Nanobody edits against a YCII-related domain: a trial-by-trial walkthrough

The target is a YCII-related domain-containing protein from Bacteroidota, possibly one domain of a longer protein. The binder is a nanobody of 118 residues, numbered here straight along the chain rather than by an antibody scheme.

Target sequence: MRKLKLIWDFKGPDGKKTAEHHLIHLKEYVERKDFDFIASGVEAVSENHHLAFVAVEEANMIEVRDDLRPHRGQLWTKTD

Starting nanobody: QVQLQESGGGLVQPGGSLRLSCAASGSTSSIDLMGWYRQVPGKERELVATIDIDGGPSFADSARGRFTISRGNAKNTVYLQMNNLKPEDTAVYYCWSGRFRGVLSFTWGQGTQVTVSS

The predicted pose of the binder on its target:
């Protein structure tokens, strides 16, 4: 089954801390749900731009999107 | 905006086949995925199959091996070929499209009934 990365962007000098805080909420959400998740994390896009993400199977994407309202998404590959 | 129109549903006996079609119109250059969900009354919609812009398919376990998904030459038309249909496949089938780049946007069709009855 296809997998998708759901992304929240945090810009500015506090972007890293904000993304890390959001990741805590993502992990709490994932623990409450009864379906498989692939990954979650924070990534630096640049010094003043960090993102938080969760990777989900396509079948669960709409529920997660509706619950968590990510800013954007992309196809997930294992090398990401 | 994107509009989706399904066709091809109907009544079929167990073991039979149906081919569903979905035509997209409007802002179709923004579509990253198209595909099919289905819904049995009283249950949530579930994924059946999707296809990306390069023709890469993805299937739910219930559809794998029995269904195929393809794009038409019109590029904004998607087909679901359903073979060896079972009573459990009875549902309203919804075409779905998604944009992921930029603001996430999902669009549903109006649905087409598939009934598999002995």
């Amino acid at each position: 089954m296809r997998k998708l990365k759901l992304i929240w962007d945090f810009k500015g000098p506090d972007g890293k801390k904000t993304a890390e805080h959001h990741l805590i909420h993502l992990k709490e959400y994932v623990e409450r749900k009864d379906f498989d998740f692939i990954a979650s994390g924070v990534e630096a896009v640049s010094e003043n731009h960090h993102l938080a993400f969760v990777a989900v199977e396509e079948a669960n994407m709409i529920e997660v999107r509706d619950d968590l309202r990510p800013h954007r998404g992309q196809l997930w590959t294992k090398t990401d | 905006q994107v509009q989706l129109q399904e066709s091809g549903g109907g009544l079929v006996q167990p073991g039979g086949s149906l081919r569903l079609s979905c035509a997209a119109s409007g802002s179709t250059s923004s579509i990253d995925l198209m595909g099919w969900y289905r819904q049995v009354p009283g249950k949530e919609r579930e994924l059946v199959a999707t296809i990306d812009i390069d023709g890469g398919p993805s299937f739910a376990d219930s559809a794998r091996g029995r269904f195929t998904i393809s794009r038409g030459n019109a590029k904004n038309t998607v087909y679901l070929q359903m073979n060896n249909l079972k009573p459990e496949d009875t549902a309203v089938y919804y075409c779905w499209s998604g944009r992921f780049r930029g603001v996430l946007s999902f669009t549903w069709g109006q649905g087409t009934q598939v009934t598999v009855s002995s």

The structures and the outcomes below were all computed, by comparing modelled interfaces, and nothing was measured. Whether any of these designs really binds is unknown.

In the starting model, the nanobody sits against a target helix (Glu58, Ala59, Met61, Ile62, Arg65), neighboring strands (Leu4 and His71 to Leu75) and the loop residues Met1, Arg2 and Pro70. Binder CDR3 supplies much of the greasy contact. Phe106 lies against target Met61, Ile62 and Arg65, Phe100 against Leu4, Met61 and Gly73, Trp96 against Met61, and Leu104 against Pro70 and Arg72. CDR2 handles the polar end: Thr50 and Ser58 hydrogen-bond with target Arg2 and Glu58, and Asp52 forms a salt bridge with Arg2. Leu33 in CDR1 also touches Arg2, while framework residues Tyr37, Leu47 and Trp108 cover more of the helix.

Each trial changed one or two binder residues in the best design so far, called the reference.

Trial 1. The edits were W96R and F106H, both in CDR3. With them, the binder may well bind the target far less avidly, by prediction. Trp96 had rested on target Met61, and Phe106 on Met61, Ile62 and Arg65; with Arg96 and His106, the model found no dependable placement for the nanobody. A likely reason is that a charged and a polar side chain suit this greasy patch poorly. The two edits can't be separated, and the reference stayed as it was.

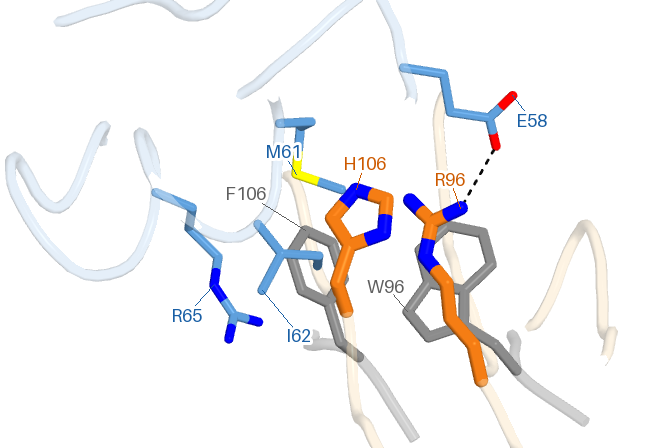
W96R and F106H near target Glu58, Met61, Ile62 and Arg65, with old side chains in gray, new ones in orange and target residues in blue. Throughout, dashed lines are the polar contacts of just the one model drawn; a bond that most other predictions lack is treated as absent in the text.

Trial 2. The edits were L33Y in CDR1 and F106Y in CDR3. With this pair, predicted binding weakened greatly. Leu33 had touched target Arg2, and Phe106 had covered Met61, Ile62 and Arg65. Neither tyrosine could be placed with confidence. Tyr106 keeps the aromatic ring but adds a hydroxyl, which may sit badly among greasy neighbors, though Tyr33 could equally be at fault. The reference was unchanged.

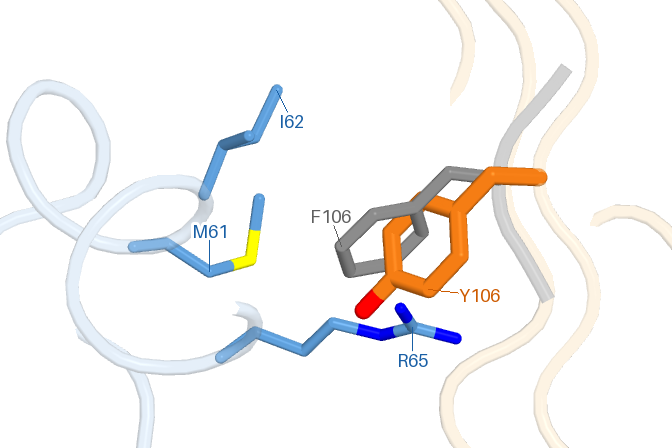
F106Y laid onto the earlier design's pose, beside target Met61, Ile62 and Arg65.

Trial 3. The edits were L104A and F106T, both in CDR3. The pair was expected to weaken binding by a large margin. Leu104 had lain against target Pro70 and Arg72, with its backbone hydrogen-bonded to Arg65, while Phe106 covered Met61, Ile62 and Arg65. Both replacements are much smaller, so lost contact area is a reasonable guess at the cause. The interface was no longer modelled reliably, and the reference stayed put.

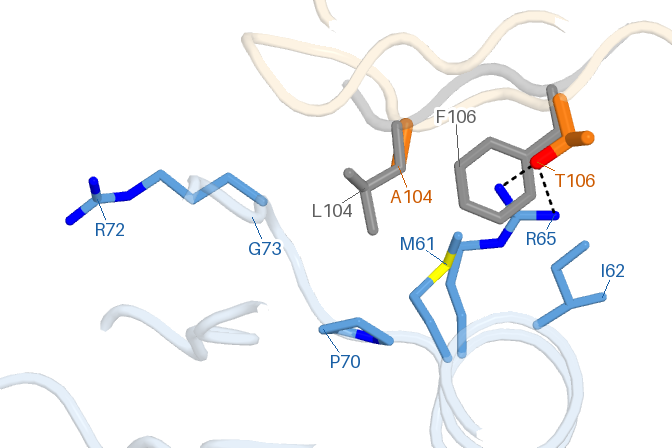
L104A and F106T near target Met61, Ile62, Arg65, Pro70, Arg72 and Gly73.

Trial 4. The edits were L33Y in CDR1 and F59T in CDR2. Swap them in and the binder ended up a far weaker one, according to the prediction. Leu33 had rested on target Arg2, while Phe59 had only grazed Met1. With both changed, the docking became uncertain. Tyrosine's extra bulk at position 33 may be hard to fit, but the pairing leaves that open. Neither edit was carried forward.

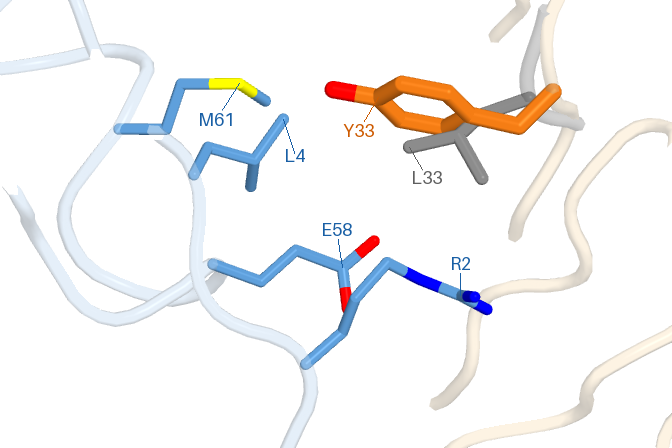
L33Y laid onto the earlier design's pose, near target Arg2, Leu4, Glu58 and Met61.

Trial 5. The edits were L33Y in CDR1 and F106L in CDR3. With both, this binder was predicted to grip the target much worse. Leu106 is still greasy but lacks the aromatic ring that had covered target Met61, Ile62 and Arg65, and Tyr33 replaced the leucine beside Arg2. No trustworthy pose came out, so the contacts can't say which change mattered. The reference held.

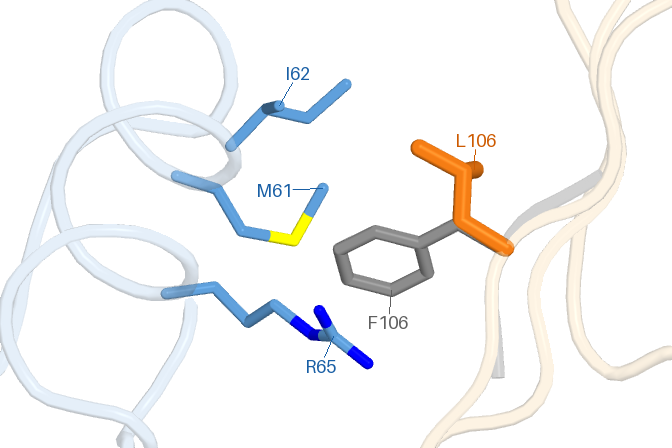
F106L laid onto the earlier design's pose, beside target Met61, Ile62 and Arg65.

Trial 6. The single edit was F100Q in CDR3. With it, the binder may well bind the target far less avidly, by prediction. Phe100 had nestled against target Leu4, Met61 and Gly73, and with Gln100 the model lost its confident placement. Because this edit stood alone, the loss belongs to it. The probable reason is polarity: an amide gains little beside leucine and methionine. The reference remained.

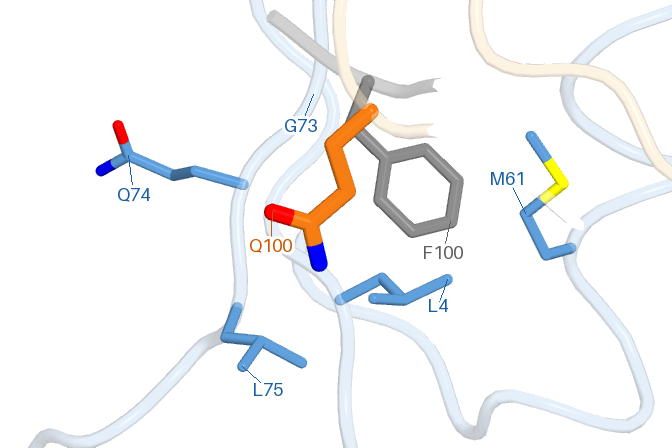
F100Q near target Leu4, Met61, Gly73, Gln74 and Leu75.

Trial 7. The edits were L33E in CDR1 and F106Y in CDR3. With these, predicted binding weakened greatly. On charge alone, Glu33 might have suited target Arg2, which Leu33 had touched. Tyr106 took over from the phenylalanine on Met61, Ile62 and Arg65. Neither new side chain could be located confidently, so the contacts don't explain the result. The reference did not change.

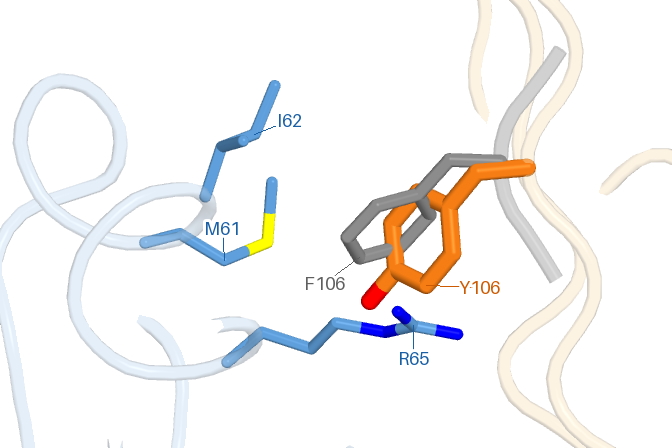
F106Y laid onto the earlier design's pose, with target Met61, Ile62 and Arg65.

Trial 8. The edits were T50R and D52W, both in CDR2. Together they were expected to weaken binding by a large margin. Thr50 had hydrogen-bonded with target Arg2 and Glu58, and Asp52 had formed the salt bridge with Arg2. The pair adds a positive charge near Arg2 and removes a negative one, so repulsion is a fair inference. The model no longer settled on a pose, and the reference was kept.

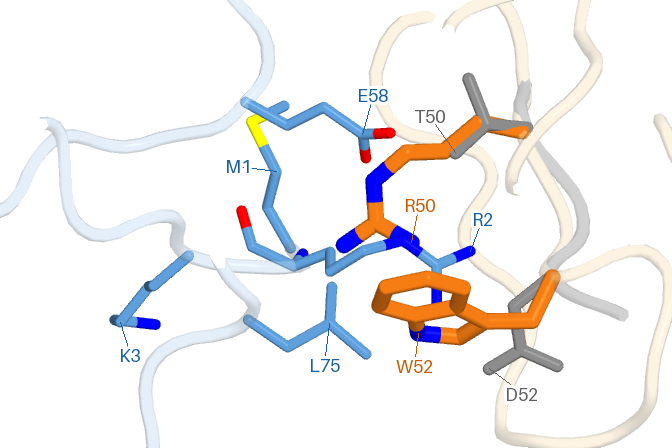
T50R and D52W laid onto the earlier design's pose, near target Met1, Arg2, Lys3, Glu58 and Leu75.

Trial 9. The edits were L33W in CDR1 and F106I in CDR3. Swap them in and the binder was predicted to end up far weaker. Trp33 is much larger than the leucine that had touched target Arg2, and Ile106 is smaller than the phenylalanine that had covered Met61, Ile62 and Arg65. Either change of size could have upset the fit, and the uncertain pose doesn't tell them apart. Neither was kept.

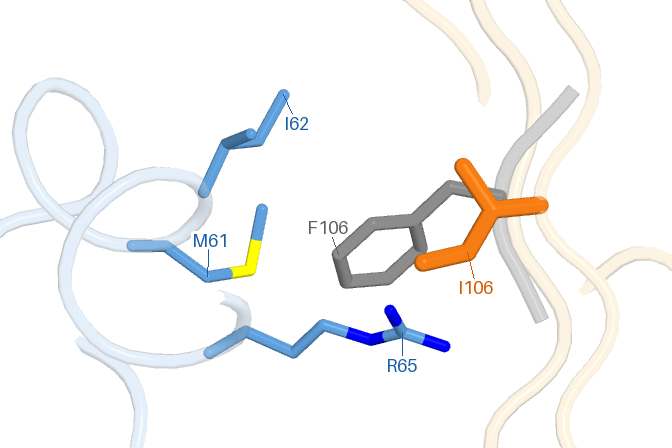
F106I laid onto the earlier design's pose, beside target Met61, Ile62 and Arg65.

Trial 10. The edits were F100L and F106P, both in CDR3. With them, this binder was predicted to grip the target much worse. Phe100 had touched target Leu4, Met61 and Gly73, and Phe106 had touched Met61, Ile62 and Arg65. Proline restricts the backbone, which may have disturbed the loop, but F100L was changed too and no reliable pose remained. The reference stood.

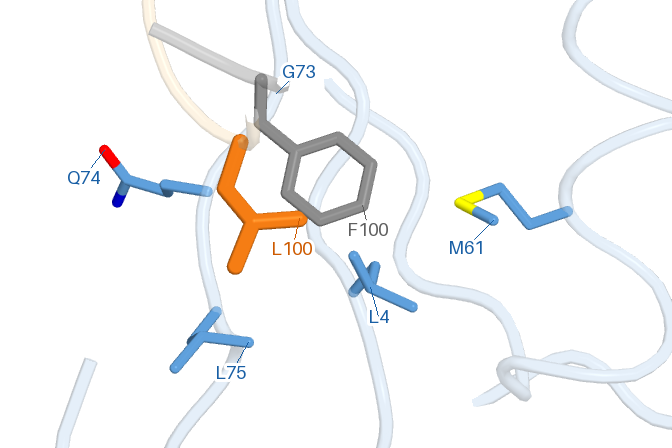
F100L laid onto the earlier design's pose, near target Leu4, Met61, Gly73, Gln74 and Leu75.

Trial 11. The edits were F100Q and V103S, both in CDR3. With them, the binder may well bind the target far less avidly, by prediction. Val103 had only skimmed target His71, whereas Phe100 held Leu4, Met61 and Gly73. F100Q had already failed alone in trial 6, so its polar side chain may well be enough to explain this loss. What V103S did can't be read from the pair. The reference was untouched.

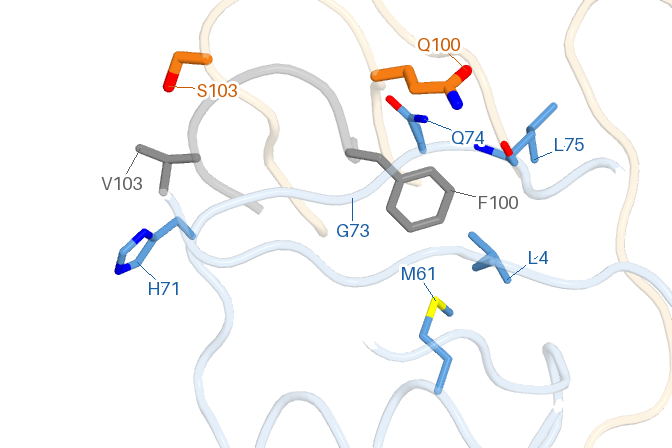
F100Q and V103S laid onto the earlier design's pose, near target Leu4, Met61, His71, Gly73, Gln74 and Leu75.

Trial 12. The edits were I51M in CDR2 and F100W in CDR3. With this pair, predicted binding weakened greatly. Ile51 had made only marginal contact with target Arg2. Trp100 stays aromatic but is larger than the phenylalanine that had sat on Leu4, Met61 and Gly73, so crowding is possible. The pose lost its confidence, and the reference carried on.

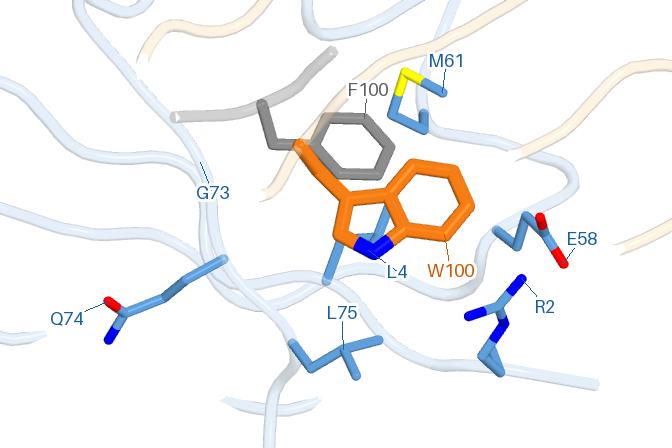
F100W near target Arg2, Leu4, Glu58, Met61, Gly73, Gln74 and Leu75.

Trial 13. The edits were T50Q and I51W, both in CDR2. They were expected to weaken binding by a large margin. Thr50 had hydrogen-bonded with target Arg2 and Glu58, and Ile51 had scarcely met Arg2. Glutamine can still hydrogen-bond, so polarity alone doesn't account for the loss; the added bulk of both side chains might. With no dependable pose, that stays a guess. The reference was retained.

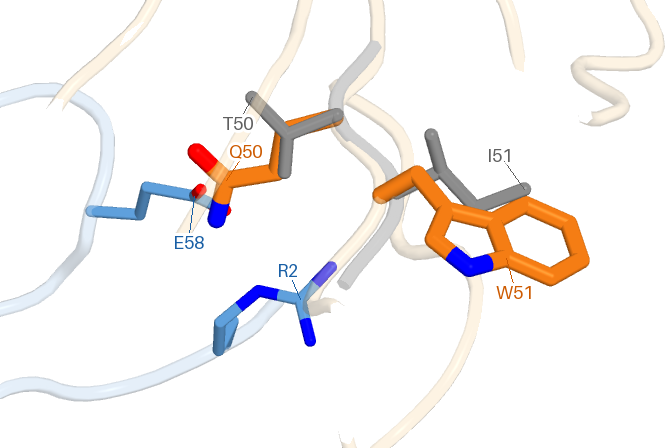
T50Q and I51W laid onto the earlier design's pose, near target Arg2 and Glu58.

Trial 14. The single edit was V103G in CDR3. Swap it in and the binder was predicted to end up far stronger. Val103 had made only slight contact with target His71; Gly103 formed a backbone-to-backbone hydrogen bond with it. Glycine has no side chain, which probably let the two backbones come together. V103G was carried forward into the new reference.

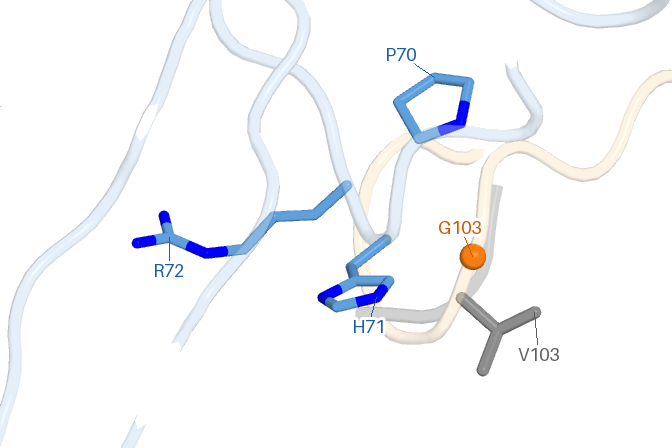
V103G near target Pro70, His71 and Arg72.

Trial 15. The edits were I53S in CDR2 and F100L in CDR3. With them, this binder was predicted to grip the target plainly better. Position 53 had no steady target contact before or after. Leu100 kept the backbone hydrogen bond and contact with target Gly73 but gave up Leu4 and Met61. Binder Leu33 now reached Leu4, perhaps because the smaller Leu100 left room, while Thr50 lost its backbone hydrogen bond to Arg2. Both edits were carried forward.

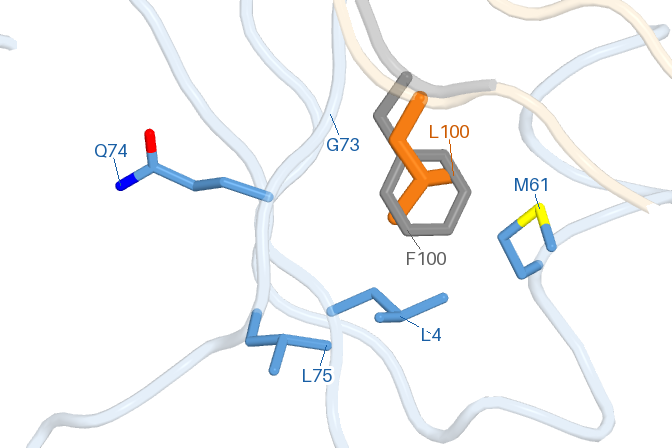
F100L near target Leu4, Met61, Gly73, Gln74 and Leu75.

Trial 16. The single edit was L100F, restoring the earlier CDR3 residue while Ser53 stayed. With it, the binder may well bind the target less avidly, by prediction. Phe100 regained target Leu4 and Met61 and kept its backbone hydrogen bond with Gly73, and Thr50 recovered its own to Arg2, yet Leu33 lost Leu4. More contacts did not mean a better prediction, and the bulk of phenylalanine may be the cost. This isolates a benefit of leucine here, so Leu100 stayed in the reference.

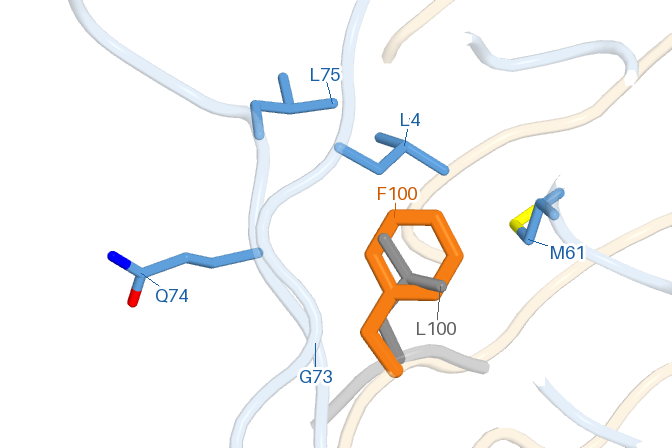
L100F near target Leu4, Met61, Gly73, Gln74 and Leu75.

Trial 17. The edits were G56D in CDR2 and G102Q in CDR3. With this pair, predicted binding plainly improved. Residue 56 kept its backbone hydrogen bond to target Arg2. Gln102 lost the faint contact Gly102 had with His71 and Arg72, but its neighbors gained backbone-to-backbone hydrogen bonds, Arg101 with Gly73 and Leu104 with His71. Glutamine may favor a loop shape that allows these, though the pair alone can't prove it. Both edits joined the reference.

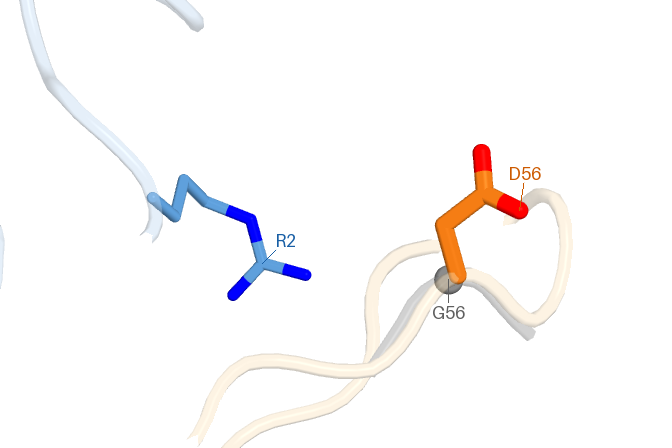
G56D near target Arg2.

Trial 18. The single edit was D56G, undoing half of the previous pair. It was expected to leave binding about as it was. Gly56 made the same backbone hydrogen bond to target Arg2 as Asp56 had, so the side chain seems to matter little. That points to G102Q as the likelier source of the gain in trial 17. Asp56 was retained in the reference.

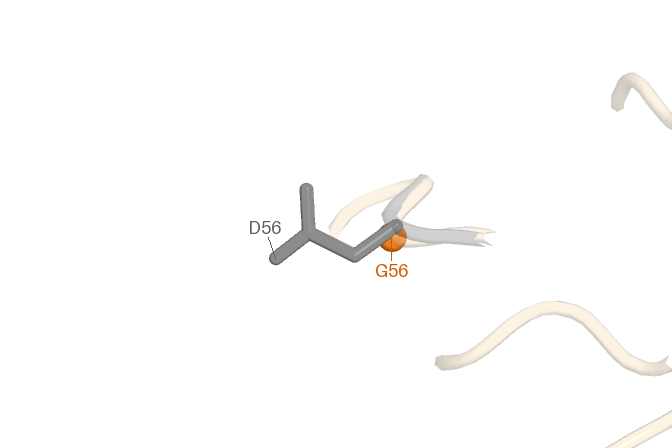
D56G in close-up, with no target residue close enough to be drawn.

The best design overall was therefore the reference from trial 17, carrying I53S, G56D, F100L, G102Q and V103G. It was predicted to be a far stronger binder than the starting nanobody.

Final nanobody: QVQLQESGGGLVQPGGSLRLSCAASGSTSSIDLMGWYRQVPGKERELVATIDSDGDPSFADSARGRFTISRGNAKNTVYLQMNNLKPEDTAVYYCWSGRLRQGLSFTWGQGTQVTVSS

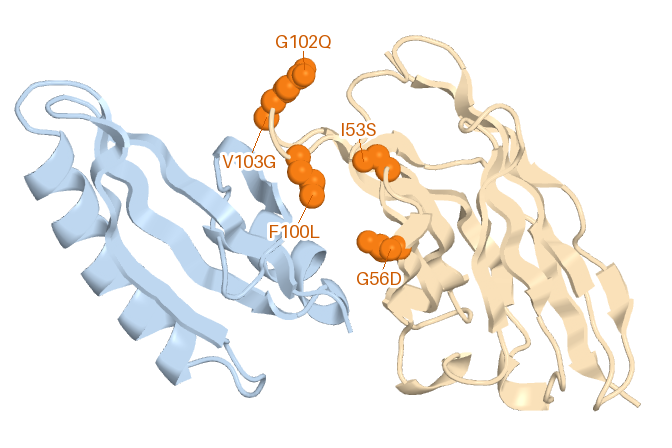
The whole final complex, with the target in pale blue, the binder in pale orange and the side chains that differ from the start as orange spheres.

What does this target want from a binder? The predictions favor a CDR3 that runs its backbone along the target strand at His71 to Gly73. Glycine at 103 had the clearest support, and glutamine at 102 probably helped. At position 100 they favor a greasy side chain of moderate size: leucine beat phenylalanine once Gly103 was in place, and glutamine failed alone in the starting design.

Against the helix at Met61, Ile62 and Arg65, Phe106 is best left alone. Histidine, tyrosine, threonine, leucine, isoleucine and proline all came out far worse there, though always beside a second edit. Keeping Trp96 and Leu104 is likewise prudent, on thinner evidence. Tyr37, Leu47 and Trp108 add greasy contact and were never tested.

Near Arg2 and Glu58, the safer choice is small and polar at 50 and 58, with the acid kept at 52. In the final model, though, Asp52 rests on Leu75 instead of pairing with Arg2. Leu33 is also worth keeping, since tyrosine, glutamate and tryptophan all failed there in company. Position 56 tolerates glycine or aspartate. The main things to avoid are polar side chains in the greasy patch, bulky swaps in CDR2, and judging a design by its number of contacts alone.